Client: The target is the phosphohistidine phosphatase SixA from Idiomarina: MRLYIMRHGHAVLPLSTQSDEERRLTPEGEQEVVTTATWLAQKAGQLDSCLVSPYIRAQQTATVAMGCVNTNSRNDVRELTPDTDPGKALTAVAAEIEAHNYQQVLLVSHMPLVSYLVHEIDRSKQPPIFPTGGIAVMEFDPQSLRGTFEQLMAAERCVV

My starting design is an 89-residue minibinder: QSSPKLRILVAKLLALYRIISEKLYKAGLYRAKKKMASIYDDVDYSNLDDVKRAFKKLIKLFEKEYKKAKDKDQKKVLKEIIHILKSAQ

Here is the predicted structure of the unmutated complex.
Amino acid sequence: MRLYIMRHGHAVLPLSTQSDEERRLTPEGEQEVVTTATWLAQKAGQLDSCLVSPYIRAQQTATVAMGCVNTNSRNDVRELTPDTDPGKALTAVAAEIEAHNYQQVLLVSHMPLVSYLVHEIDRSKQPPIFPTGGIAVMEFDPQSLRGTFEQLMAAERCVV
Amino acid sequence: QSSPKLRILVAKLLALYRIISEKLYKAGLYRAKKKMASIYDDVDYSNLDDVKRAFKKLIKLFEKEYKKAKDKDQKKVLKEIIHILKSAQ
Repeated sequence: MRLYIMRHGHAVLPLSTQSDEERRLTPEGEQEVVTTATWLAQKAGQLDSCLVSPYIRAQQTATVAMGCVNTNSRNDVRELTPDTDPGKALTAVAAEIEAHNYQQVLLVSHMPLVSYLVHEIDRSKQPPIFPTGGIAVMEFDPQSLRGTFEQLMAAERCVV
Repeated sequence: QSSPKLRILVAKLLALYRIISEKLYKAGLYRAKKKMASIYDDVDYSNLDDVKRAFKKLIKLFEKEYKKAKDKDQKKVLKEIIHILKSAQ
């Protein structure tokens, strides 16, 4: 199946540790997401689901992305927060994919977790560096928890 | 394109995340672990100065947690983490 792993768009600076979960996208962050999600719409056509971190910046990223690429469903996945162990996150994602037999999924999460998810899936690759709004394209087998890292698309490289 | 210095420093920063995260988890320092993850999520990894600042922010975080900690085992773990970060930057 096709798994698209996205880092949220650029967010406002942290003002307090109590408000980290509530930090919102900047206007620039929203535009980054429009750019890469428009590219994704051309590549994927339609997504079965968007699996997204409960953090506000990830939620806003998913909302903007789903406005650009047709998506049938959306689910919050609590294991997609920045501090989650990559193995636990991958297990939770794989379980959701298998339960619904999803074929194309967008996953919206955070650095450093997204880099480690790519490495957990494809051990032959070093964890790639995600810019904000960046999308990694994966071929993924939810039964083996393995696959192939194909490319990472950044907003600055998109021509739409 | 990133410079070799930036690539090396980013690789160190990311490799240390897993090592330090495990040490914090085993020591029960869950709030510090969460704050560390937030610092990593806020880094511009294409900017050498921002990556350098991330090391400084992490050292500052763990120095603050060291001063607050009352548990001797937690203090020992935090002191080890501070040493690792200072050596890597």

How does it sit?

Consultant: All structures and outcomes here are computed, not measured. The binder's second helix places D41 among target R7, H8, R57, H110 and M111, with neighbouring residues reaching target D20, E21, R23, P82 and D83. Its first helix lies along target P112, Y116 and I129.

Client: What does R18H+Y40W do in round 1?

Consultant: Binder R18, in helix 1, rests on target Y116, and Y40, in helix 2, on target P112. The pair ranks lower than the start, which remains the incumbent. W40 still meets target P112, but H18 hardly reaches target Y116, and binder D41 stops packing against target M111. Either loss might contribute.

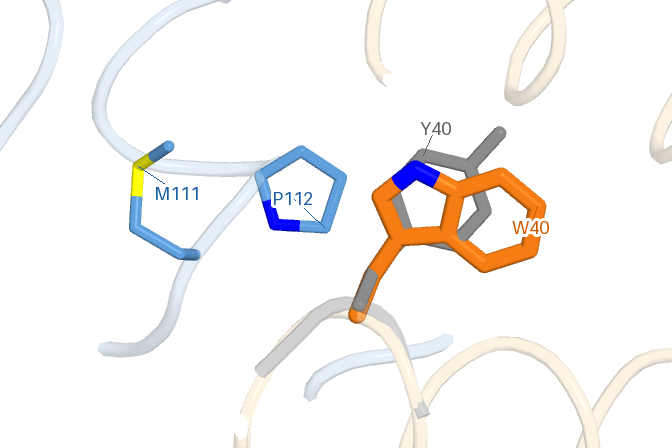
Y40W beside target M111 and P112, with the old side chain gray, the new one orange and target residues blue. The close-ups each come from a single predicted structure, whose polar contacts are dashed; the text goes by what most predictions agree on, which may be fewer bonds.

Client: And R18P+D42Q in round 2?

Consultant: Binder R18 leans on target Y116, while D42, in helix 2, forms a salt bridge with target R23. The modelled interaction gets stronger, making this the incumbent. P18 keeps the contact with target Y116, Q42 trades the bridge for packing against target P14, and binder L14 gains packing against target S115, Y116 and P127. Helix 1 may settle more snugly, though neither replacement can take sole credit.

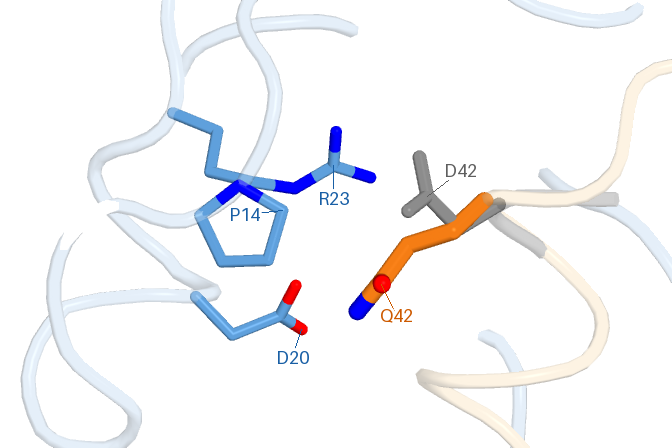
D42Q with target P14, D20 and R23.

Client: Round 3 is D41M+Q42R. What happens?

Consultant: Binder D41 makes salt bridges with target R7 and R57, and hydrogen bonds with target H8, H110 and the M111 backbone. Q42 touches target P14. The variant ranks far worse than the incumbent. No reliable pose emerges, but methionine lacks the charge that this basic pocket presumably favors, and an adjacent arginine could add repulsion.

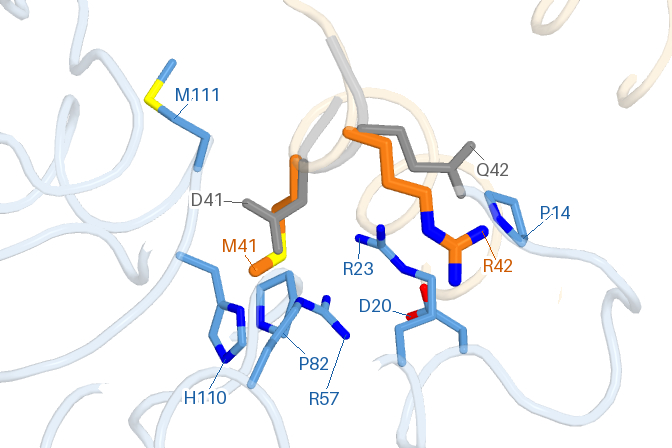
D41M+Q42R laid onto the earlier design's pose, near target P14, R23, R57 and H110.

Client: What about A15G+D41M in round 4?

Consultant: Binder A15, in helix 1, only grazes target Y116, whereas D41 occupies the arginine and histidine pocket. This is predicted to diminish binding greatly. The binder's placement becomes uncertain. Losing the carboxylate is the likelier cause, although glycine can also loosen a helix.

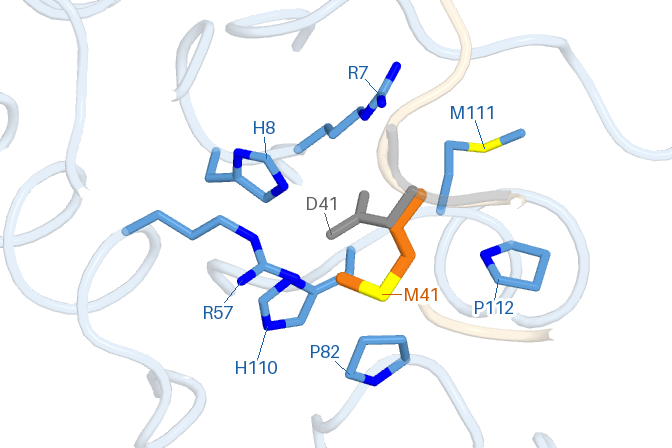
D41M overlaid on the earlier pose, among target R7, H8, R57 and H110.

Client: How does round 5, P18L+D41L, fare?

Consultant: Binder P18 sits against target Y116, and D41 pairs with target R7 and R57. The variant underperforms badly in silico and has no dependable pose. Leucine resembles aspartate in shape but offers neither charge nor side-chain hydrogen bonds, so merely filling the pocket probably isn't enough.

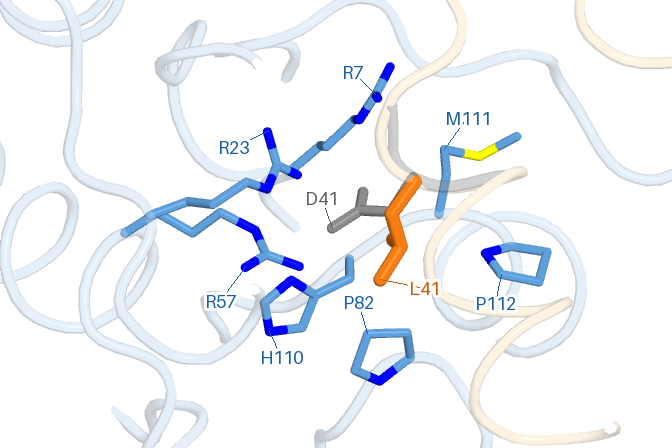
D41L superimposed on the earlier pose, with target R7, R57 and H110.

Client: And D41S+V43M in round 6?

Consultant: Binder D41 bridges the pocket's arginines, while V43, in the following loop, just brushes target R7. This ranks far lower, with no trustworthy arrangement to inspect. Serine can form hydrogen bonds, but is probably too short, as well as uncharged, to stand in for aspartate.

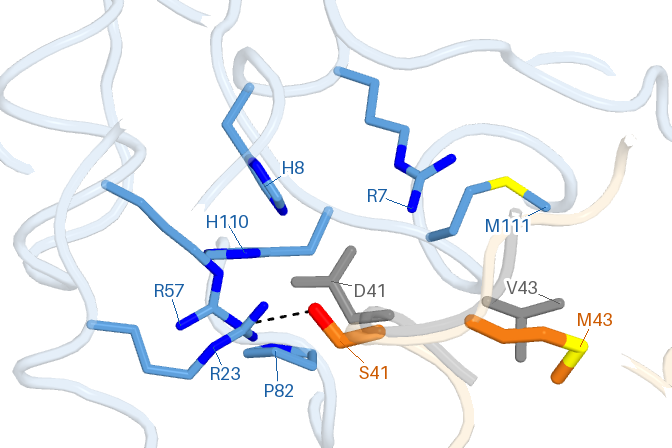
D41S+V43M with target R7, H8, R57 and H110.

Client: What comes of P18V+S38I in round 7?

Consultant: Binder P18 contacts target Y116, and S38, in helix 2, touches and hydrogen-bonds to target D20. The modelled interaction gets much weaker. V18 and I38 keep those partners, but the hydrogen bond goes, and binder L14 leaves target S115 and P127. The branched side chains may fit awkwardly, particularly a bulky isoleucine against the target's aspartate.

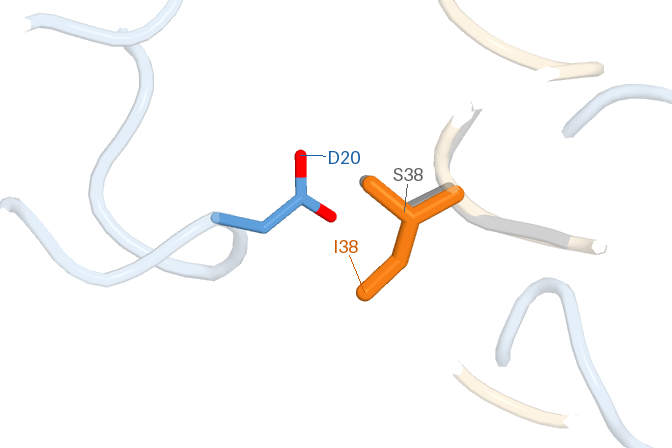
S38I next to target D20.

Client: Round 8 brings S38A+L85V. How does it compare?

Consultant: Binder S38 has that hydrogen bond to target D20, while L85, in helix 4, has no lasting target contact. The ranking is about unchanged, so the incumbent stays. A38 still touches target D20, and binder L14 loses its packing against target S115, Y116 and P127. Both that packing and the serine's hydrogen bond look dispensable, so their loss alone hardly explains round 7.

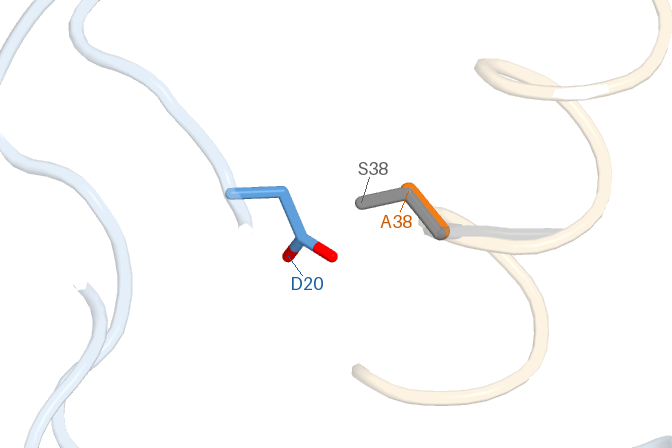
S38A next to target D20.

Client: What about A37T+Y40A in round 9?

Consultant: In helix 2, binder A37 nestles against target P82 and D83, and Y40 covers target P112. The pair ranks far worse, and the binder cannot be placed with confidence. Threonine may crowd a tight spot, or alanine may leave the target's proline uncovered; this round cannot separate the two.

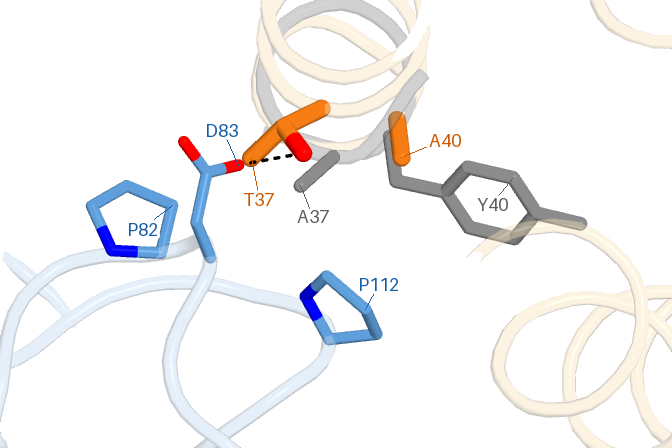
A37T+Y40A with target P82, D83 and P112.

Client: And round 10, L14Y+Y45F?

Consultant: Binder L14 lies against target S115, Y116, P127 and I129, and the binder's loop residue Y45 against target M111 and I129. These replacements are predicted to diminish binding sharply. Yet F45 keeps both partners, and Y14 reaches target M111 and hydrogen-bonds to target S115, while binder Y17 takes over its packing against target Y116. The contacts don't explain so large a drop.

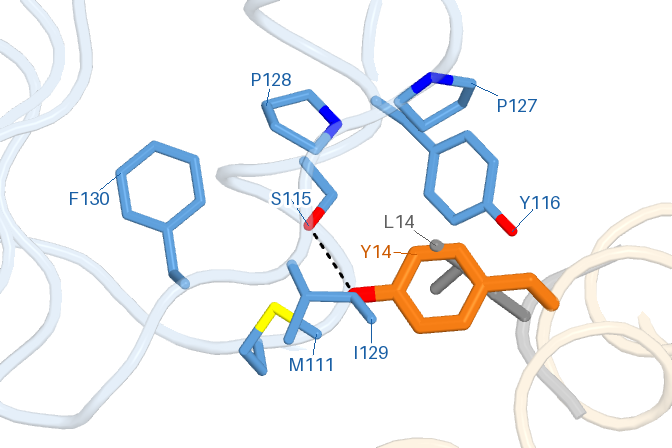
L14Y among target M111, S115, Y116, P127 and I129.

Client: Round 11 combines Y40R+D41S+Y45Q. What follows?

Consultant: Binder Y40 meets target P112, D41 fills the basic pocket, and Y45 meets target M111 and I129. The variant ranks far below the incumbent, without a credible pose. Removing two aromatic rings and the carboxylate plausibly costs both nonpolar packing and charge pairing.

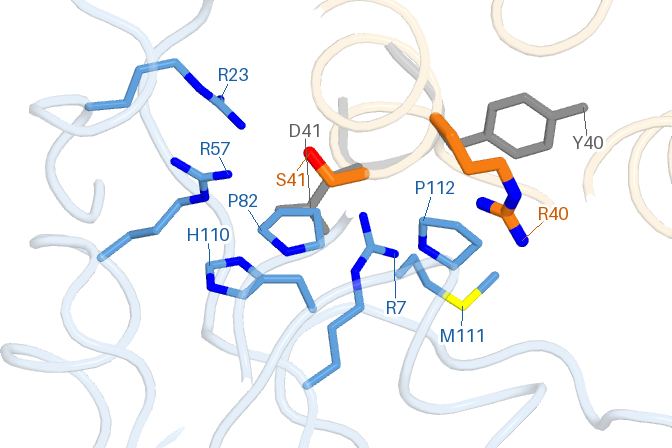
D41S+Y40R laid onto the earlier pose, near target R7, R57, H110 and P112.

Client: How about V10A+L14A+D41E in round 12?

Consultant: In helix 1, binder V10 touches target I129 and L14 the patch around target Y116; D41 holds the pocket. The combination heavily underperforms in silico, and its pose is unresolved. Glutamate keeps the charge and may simply be too long, but trimming two hydrophobic side chains could equally be responsible.

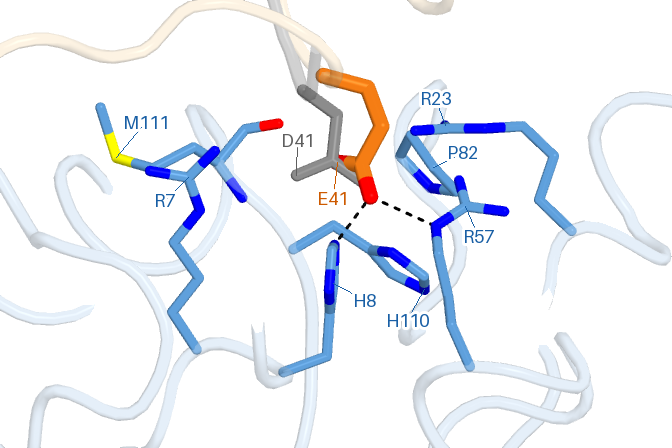
D41E with target R7, H8, R57 and H110.

Client: What does L14M+Y25K+S38A do in round 13?

Consultant: Binder L14 contacts target S115, Y116, P127 and I129; Y25, further along helix 1, has no steady partner; and S38 hydrogen-bonds to target D20. This set is predicted to boost binding and becomes the incumbent. M14 fits against target M111, Y116 and I129, A38 stays against target D20, and binder K25 and K33 both gain salt bridges to target D85. Since S38A made little difference alongside L85V, the new charge pairing or methionine's flexible fit seems the likelier source, though neither is isolated.

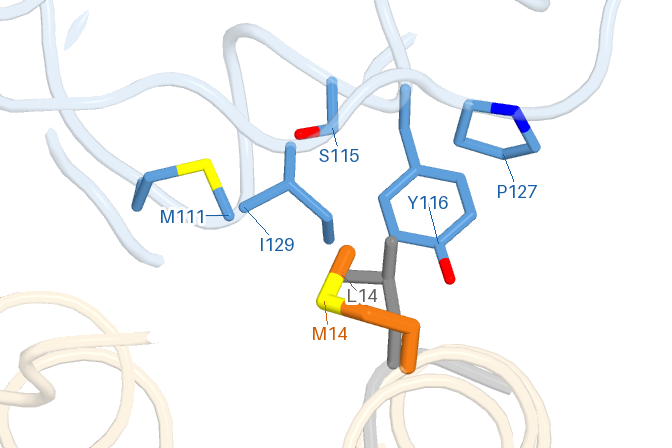
L14M among target M111, S115, Y116, P127 and I129.

Client: And S2D+S3A in round 14?

Consultant: Both serines lie in the binder's opening loop, with no persistent target contact. The variant ranks about level with the new incumbent and is not kept. Neither new residue engages the target, which probably explains it.

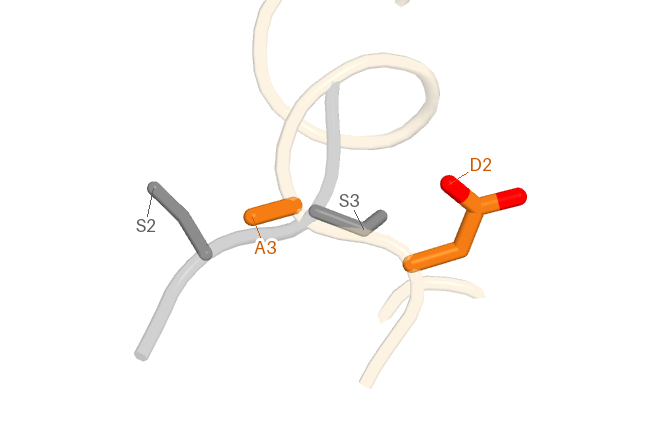
S2D+S3A with the old binder laid onto the new pose and no target residue close enough to draw.

Client: What about Q1S+V10I+K64R in round 15?

Consultant: Binder V10 rests on target I129, while Q1 at the chain's start and K64 in helix 3 lack stable target partners. The modelled interaction is essentially unchanged, and the incumbent stands. I10 also meets target I129, suggesting room for a slightly larger hydrophobic residue, and the other two remain unengaged.

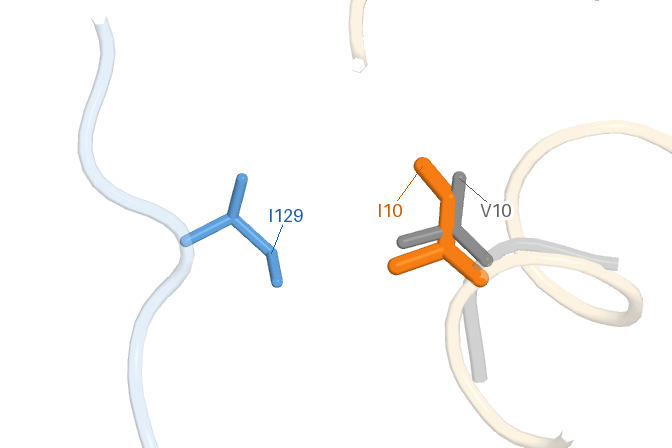
V10I beside target I129.

Client: How does Q1S+R53L do in round 16?

Consultant: Neither binder Q1 nor R53, in helix 3, holds a contact with the target. The pair ranks about the same and is not carried forward. S1 and L53 gain no steady partners, as one would expect outside the interface.

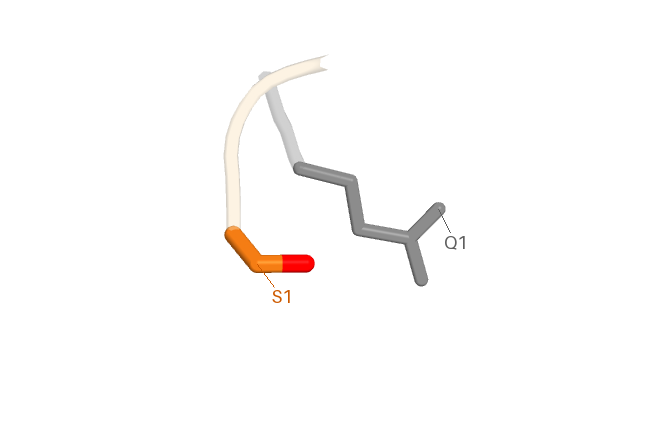
Q1S, with no target residue near enough to show.

Client: Which design comes out best overall?

Consultant: The round 13 design, carrying L14M+P18 in place of R18, along with Y25K+S38A+D42Q, ranks far better than the start and has a confidently predicted interface. In full, it is L14M+R18P+Y25K+S38A+D42Q: QSSPKLRILVAKLMALYPIISEKLKKAGLYRAKKKMAAIYDQVDYSNLDDVKRAFKKLIKLFEKEYKKAKDKDQKKVLKEIIHILKSAQ

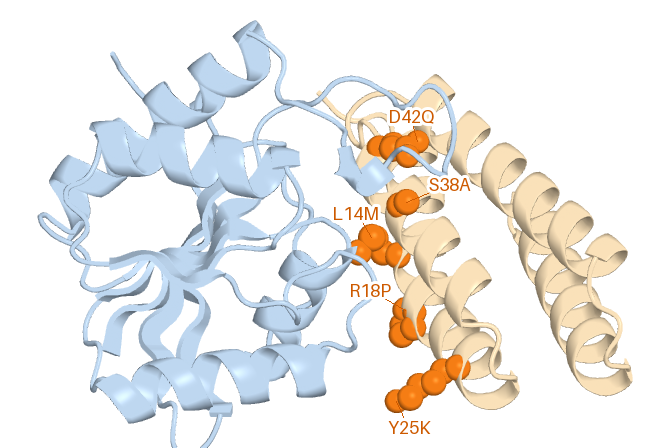
The whole final complex, with the target pale blue, the binder pale orange and side chains that differ from the start as orange spheres.

Client: So what does this target want from a binder?

Consultant: The predictions favor an aspartate at binder position 41, facing target R7, H8, R57 and H110. Every variant replacing it ranks far worse, although each also carries other replacements.

Around that anchor, they favor nonpolar cover for target M111, P112, Y116 and I129: on the binder, valine or isoleucine at 10, methionine or leucine at 14, proline at 18, and tyrosines at 17, 40 and 45. Small side chains suit binder 37, against target P82 and D83, and 38, where alanine or serine faces target D20. Binder lysines at 25, 33 and 34 complement target D85 and E21, while neutral glutamine at 42 lies against target L13 and P14.

The predictions argue against giving up binder D41 and, more tentatively because the replacements come in groups, against bulk at 37 or 38, tyrosine at 14, and stripping the rings from 40 and 45. Replacements that stay out of contact with the target offer little predicted gain.